The target is a DUF2190 domain-containing protein from Nitrobacteraceae, possibly just one domain of the full protein. The site spans the strand and loop at its N-terminus and a neighbouring, largely loop surface around an exposed tyrosine.

Target sequence: MTTELTGHNRSAVAGADLSASQNLIVKAQSDGTLVLAAAATDAIVGVLKNYPVSGHQAVYQFTGVTKVKAGGTINPGDFVTSNGSGAAVSTTTNGDTVIGRYVGTAAAASGDLIEVQMGIFRY

The binder is a nanobody, numbered sequentially rather than by an antibody scheme, and it starts as: EVQLLESGGGLVQPGGSLRLSCAASGRTISSFNLAWFRQAPGKERELVSEILSSGSTYYADSVKGRFTISRDNSKNTLYLQMNSLKPEDTAVYYCNAYRVTEISFRQYWGQGTLVTVSS

Structure prediction before any mutation:
Amino acid sequence: MTTELTGHNRSAVAGADLSASQNLIVKAQSDGTLVLAAAATDAIVGVLKNYPVSGHQAVYQFTGVTKVKAGGTINPGDFVTSNGSGAAVSTTTNGDTVIGRYVGTAAAASGDLIEVQMGIFRY
Amino acid sequence: EVQLLESGGGLVQPGGSLRLSCAASGRTISSFNLAWFRQAPGKERELVSEILSSGSTYYADSVKGRFTISRDNSKNTLYLQMNSLKPEDTAVYYCNAYRVTEISFRQYWGQGTLVTVSS
């Protein structure tokens, strides 16, 4: 499987072992390190693109279209946020950090890699 | 486009050795970070070892001291030397290459090569 993603990437030190967490949603900790997001209200910074171990460079995408692992049913055009495991779920809840909008053409199911047009804002 | 083809898998007794190769074609991989993953039956795929384009390496604790990752950019090939093999090393081994810039991410996977360690 090959992918080409268009958007901006940044990096920060992984604050935990993220080698199994590719394409999950990440948040910044107060020390500047990255870990998986665990709540929709977290300080989400983007979607993890590589597979860093603790102390290694974590690369995350924050603009453009990226693939994100779905954590539930997501319909075309839904705004998405993080569930407790860093996976994308639909939201219409005030206070959630939206990571973007699902831009696929069919309903997605948990476990799918979905294309999200990135745009980070508070709902 | 990059194509990755693993080879060198097979059946080996505990304590034995194998050398895996991952030949890349389509473009040179010198600017790519390269990795070996493995997936045992009924388990999730896990990172085994990584070699960055800079030459820096990483090894999972379970293989450190027994496996050696290397790359030969002139042959466009990634290697994994596996020594002192154990039954728990039994898995399909996958080659991965990725390249990141400020504005792009590209990743490629091979189809895998089976390693079986049993007496």

Its CDR3 pairs backbone to backbone with the target's N-terminal stretch, while framework and CDR side chains surround target Tyr51. All structures and changes in binding here are computed, not measured. Each mutant is built on, and compared with, the best design so far, called the template.

## Mutant 1: Ile103Pro and Phe105Val

Ile103Pro with Phe105Val brings a large predicted loss in complex formation. In the template, these CDR3 residues make backbone hydrogen bonds to target Gly7 and Leu5, and Phe105 rests against target Leu5 and Lys49. The mutant has no reliable placement on the target. Proline lacks the amide hydrogen used in strand pairing, and valine covers less surface than phenylalanine, so either could be responsible.

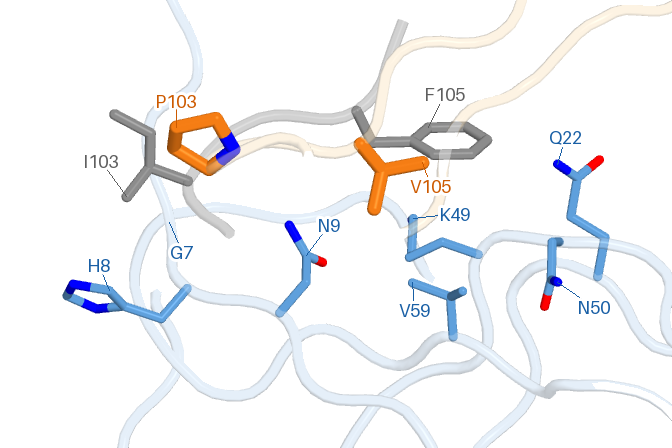
Ile103Pro and Phe105Val near target Gly7, Asn9 and Lys49, with old side chains gray, new ones orange and target residues blue. Here and below, any dashes link polar atoms that lie close in one sampled model; the text goes by what most predictions agree on, which may be fewer bonds.

## Mutant 2: Leu52Phe

The Leu52Phe mutant behaves as an improved binder in the model. Leu52, in CDR2, makes no lasting contact, whereas phenylalanine reaches target His56. Its longer, flat side chain probably suits the histidine ring, which binder Tyr58 also touches in the starting design. This mutant becomes the template.

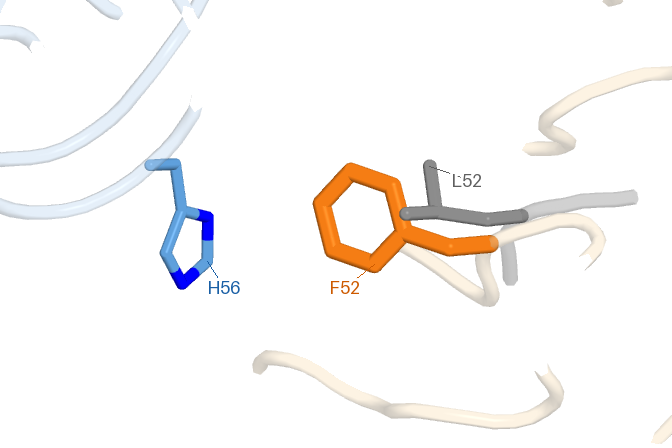
Leu52Phe beside target His56.

## Mutant 3: Tyr58Phe and Asn96Arg

With Tyr58Phe and Asn96Arg, the nanobody is predicted to bind far worse. Tyr58, in CDR2, lies against target Val53 and His56, and Asn96, at the base of CDR3, touches and hydrogen bonds to target Tyr51. No dependable complex emerges for the mutant. Phenylalanine keeps the ring at 58, so crowding by the long, charged arginine is the likelier cause, though the pair does not separate them.

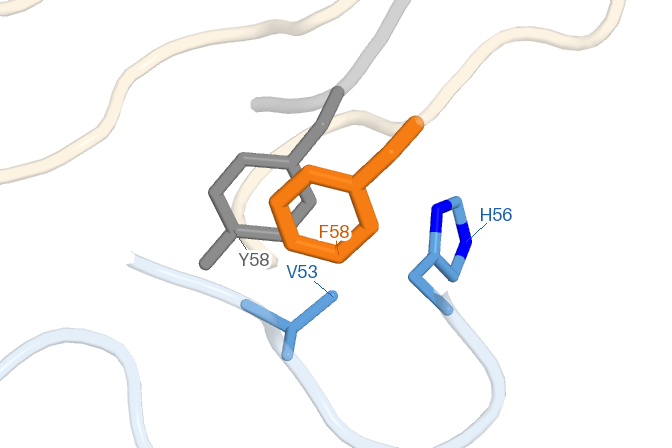
Tyr58Phe beside target Val53 and His56.

## Mutant 4: Arg106Glu

Arg106Glu registers as a possible affinity gain in the prediction. Arg106, in CDR3, forms a salt bridge with target Glu4 in the starting design but only grazes it in the current template. Glutamate makes no steady contact and brings a like charge near Glu4, so the contacts do not explain the gain. The substitution is carried forward.

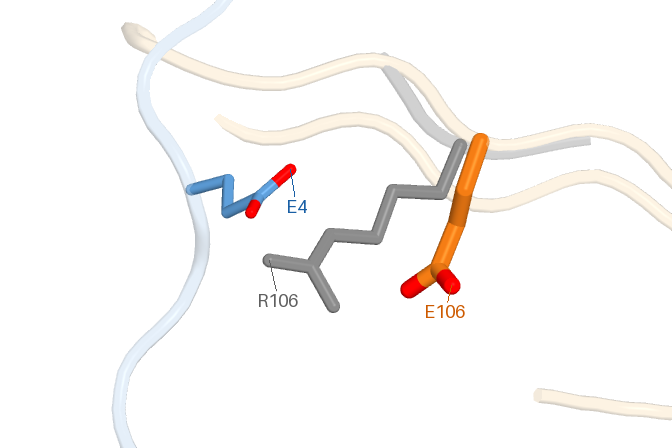
Arg106Glu near target Glu4.

## Mutant 5: Asn96Thr and Ser104Phe

The computed consequence of Asn96Thr with Ser104Phe is a gain in binding. Threonine gives up the hydrogen bond to target Tyr51 but still sits against it. Phe104 keeps serine's backbone bond to target Asn9 and adds side-chain cover over target Glu4 and Leu5. Nearby, binder Phe105 gains contact with target Thr3 and regains Leu5, and binder Tyr108 hydrogen bonds to Glu4.

Fuller burial of the target's first strand plausibly helps, although neither substitution can be credited alone. Both enter the template.

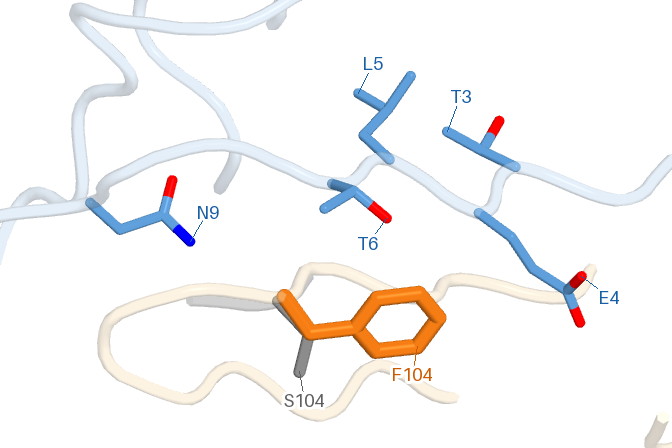
Ser104Phe with target Thr3, Glu4, Leu5, Thr6 and Asn9.

## Mutant 6: Ala35Asn and Phe105Ile

The mutant carrying Ala35Asn and Phe105Ile is modelled as a severely compromised binder. Ala35, in CDR1, touches target Tyr51, while Phe105 spans target Thr3, Leu5 and Lys49. The mutant finds no convincing position on the target. Asparagine may crowd the tyrosine, or the β-branched isoleucine may fit poorly where a flat ring lay, as valine may have done earlier.

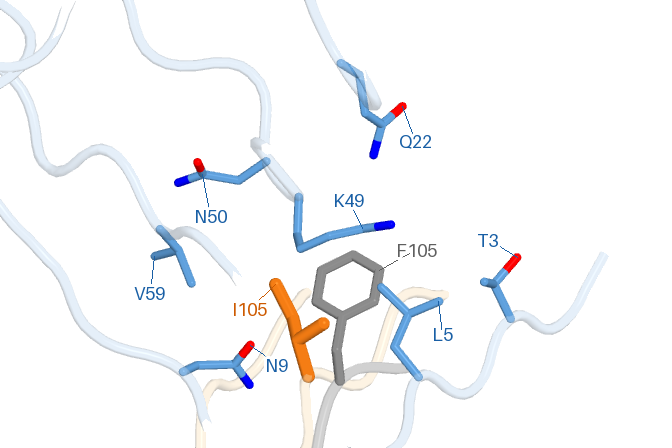
Phe105Ile among target Thr3, Leu5 and Lys49.

## Mutant 7: Tyr98Ser and Ile103Asn

If Tyr98Ser and Ile103Asn are made, binding is expected to be much weaker. Tyr98, in CDR3, hydrogen bonds to target Asn50 and lies against both Asn50 and Tyr51. Serine offers only a hydrogen bond to Tyr51, as binder Glu50 now does too. Asn103 loses the backbone bond to target Gly7 and merely brushes the stretch from Leu5 to Asn9.

Binder Thr96, Phe105 and Tyr108 also lose contacts, with target Tyr51, Leu5 and Glu4 respectively. Both parts of the interface seem to loosen, and either substitution may contribute.

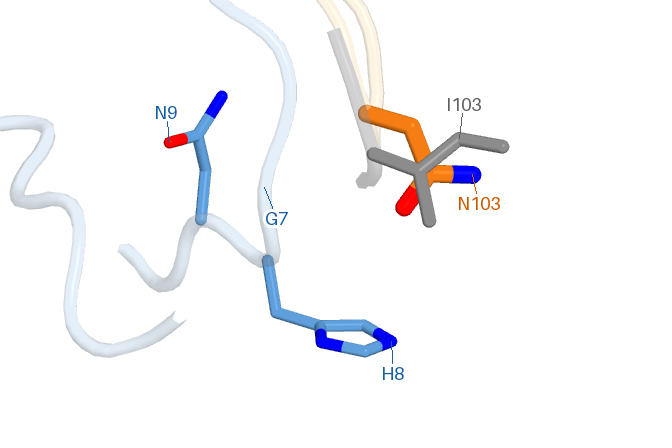
Ile103Asn beside target Gly7, His8 and Asn9.

## Mutant 8: Gln107Phe

The prediction flags Gln107Phe as a possible affinity loss. Both residues pair with the backbone of target Thr3, but phenylalanine trades glutamine's hydrogen bond to target Gln22 for contact with target Tyr51. Binder Thr96 switches from packing against Tyr51 to hydrogen bonding with it, and binder Tyr108 settles against target Glu4. The polar link to Gln22 appears to be worth more than another ring beside Tyr51.

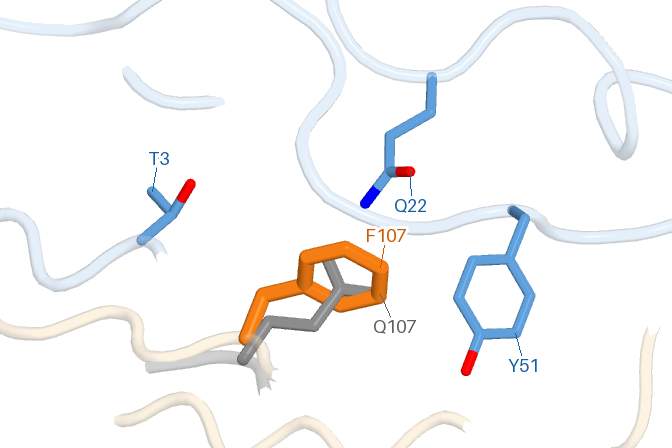
Gln107Phe with target Thr3, Gln22 and Tyr51.

## Mutant 9: Tyr98Phe and Phe105Met

Tyr98Phe with Phe105Met leads to a predicted loss in complex formation. Phe98 still covers target Asn50 and Tyr51 and also touches Lys49, but without a hydroxyl it loses the hydrogen bond to Asn50. The flexible Met105 keeps the same partners as phenylalanine. At target Tyr51, binder Glu50 gains a hydrogen bond and binder Thr96 loses its packing. The missing hydroxyl is a plausible cause, though methionine may also fill its space less well.

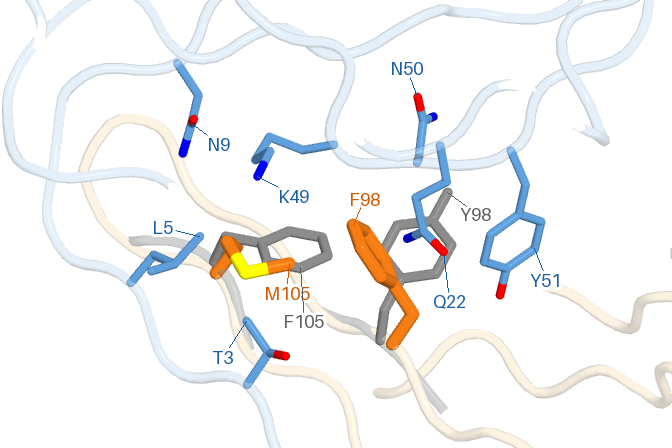
Tyr98Phe and Phe105Met with target Thr3, Leu5, Lys49, Asn50 and Tyr51.

## Mutant 10: Thr96Met

In the model, the Thr96Met mutant is a far poorer binder. Threonine sits directly against target Tyr51, and with methionine no trustworthy complex forms. Asparagine and threonine are both accommodated here, whereas methionine and arginine appear only in mutants with large losses. This suggests room for only a short side chain.

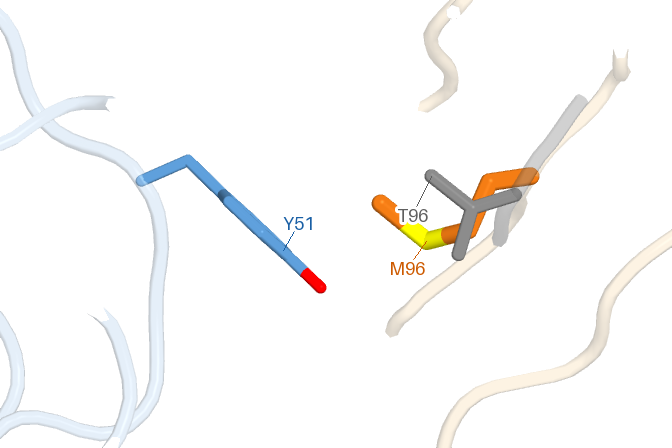
Thr96Met beside target Tyr51.

## Mutant 11: Tyr98Arg

Making Tyr98Arg is predicted to weaken binding greatly. The template's tyrosine covers target Asn50 and Tyr51 and hydrogen bonds to Asn50, but the mutant has no well-defined binding mode. Arginine can donate hydrogen bonds, yet its flexible chain is probably a poor replacement for a rigid ring, and it brings a positive charge near target Lys49.

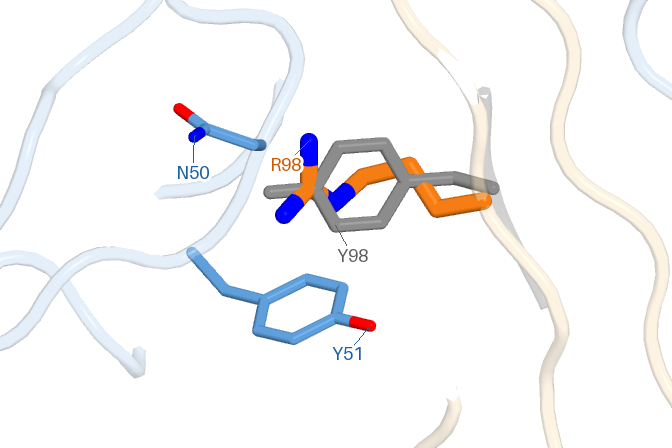
Tyr98Arg, laid onto the template's pose, beside target Asn50 and Tyr51.

## Mutant 12: Ile103Arg

Ile103Arg comes out as probably neutral for computed affinity. Arginine preserves the backbone bond to target Gly7 and adds packing and a hydrogen bond with target His8. These extra contacts bring no clear benefit, perhaps because ordering a long, solvated side chain has its own cost. The template keeps Ile103.

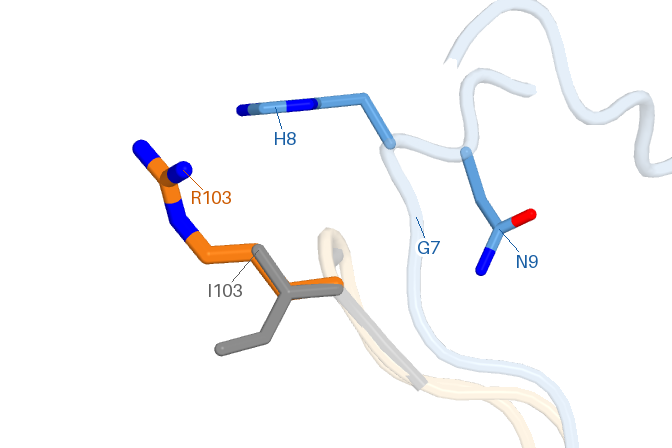
Ile103Arg beside target Gly7, His8 and Asn9.

## Mutant 13: Tyr98Ala

The modelled effect of Tyr98Ala on complex formation is a large loss. Alanine loses both the hydrogen bond and the packing with target Asn50, and hardly reaches target Tyr51. Binder Thr96 also slips off Tyr51. Since alanine introduces neither charge nor bulk, the result suggests that the tyrosine side chain itself supports this part of the interface.

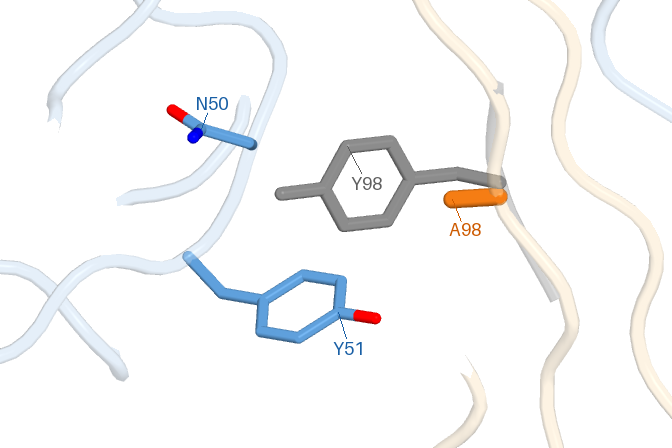
Tyr98Ala beside target Asn50 and Tyr51.

## Mutant 14: Phe104Tyr and Tyr108Gln

The Phe104Tyr, Tyr108Gln mutant is predicted to bind about as well as the template. Tyr104 keeps phenylalanine's contacts and adds a hydrogen bond to target Glu4. Gln108 gives up tyrosine's bond to Glu4, but touches target Met1 and Thr2 and hydrogen bonds to both the side chain and backbone of Thr2. The exchanges may offset each other, and the template is unchanged.

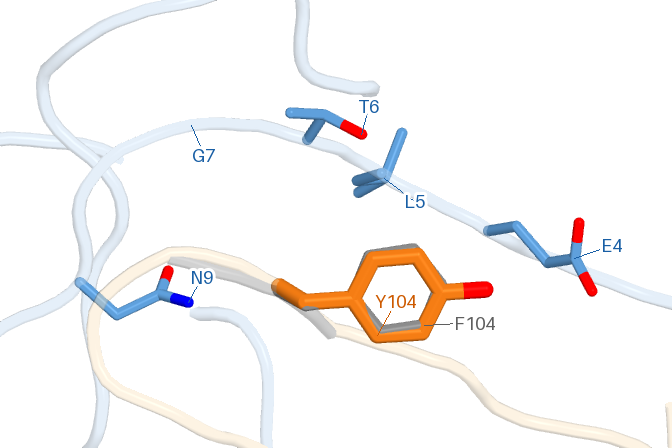
Phe104Tyr with target Glu4, Leu5, Thr6, Gly7 and Asn9.

## Mutant 15: Tyr98Asp

Tyr98Asp behaves as a much weaker binder in the prediction. Aspartate only skims target Asn50 and Tyr51. Binder Thr96 exchanges packing on Tyr51 for a hydrogen bond, and binder Phe105 loses contact with target Leu5. Like serine and alanine, aspartate is probably too short to replace the ring, and its charge is costly to bury.

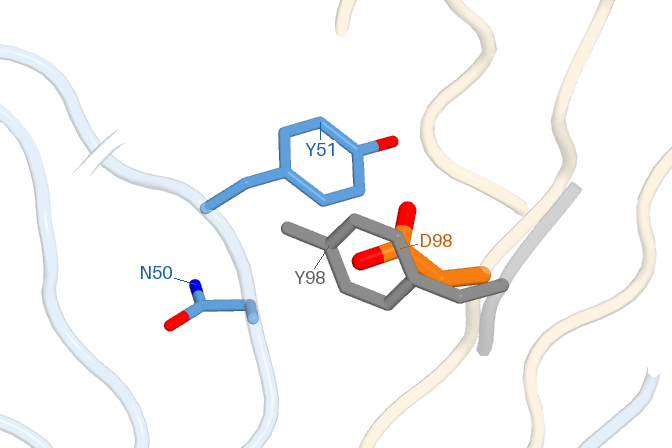
Tyr98Asp beside target Asn50 and Tyr51.

## What the predictions favor

The best design is mutant 5, which combines Leu52Phe, Arg106Glu, Asn96Thr and Ser104Phe. It is predicted to bind far better than the starting nanobody, with a confidently modelled interface.

Final sequence: EVQLLESGGGLVQPGGSLRLSCAASGRTISSFNLAWFRQAPGKERELVSEIFSSGSTYYADSVKGRFTISRDNSKNTLYLQMNSLKPEDTAVYYCTAYRVTEIFFEQYWGQGTLVTVSS

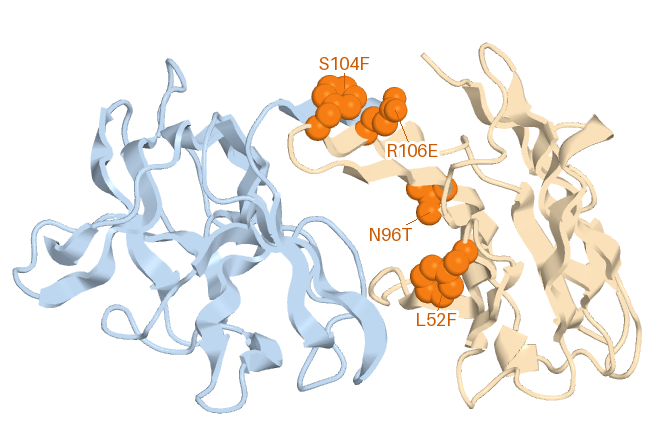
The final complex, with the target pale blue, the binder pale orange and side chains that differ from the start as orange spheres.

The predictions favor a binder that pairs with the target's N-terminal strand while enclosing target Tyr51. Along the strand, CDR3 residues 102, 103, 105 and 107 and framework Trp109 supply backbone hydrogen bonds. Position 103 accepts isoleucine or arginine, while proline and asparagine occur only in double mutants that fare far worse. An aromatic ring at 104 suits target Glu4 and Leu5. Phenylalanine is the safest choice at 105, although its replacements are never tested alone, and glutamine at 107 keeps the link to target Gln22. Glutamate is preferred to arginine at 106, for no evident structural reason.

Around target Tyr51, binder Ala35, Phe37, Leu47 and Glu50 line the pocket. The models favor a short side chain at 96 and tyrosine at 98, whose ring and hydroxyl together engage target Asn50 and Tyr51. Phe52 and Tyr58 provide aromatic cover for target His56. The predictions argue against long side chains at 96, small or charged ones at 98, and trading the polar contact at 107 for hydrophobic bulk.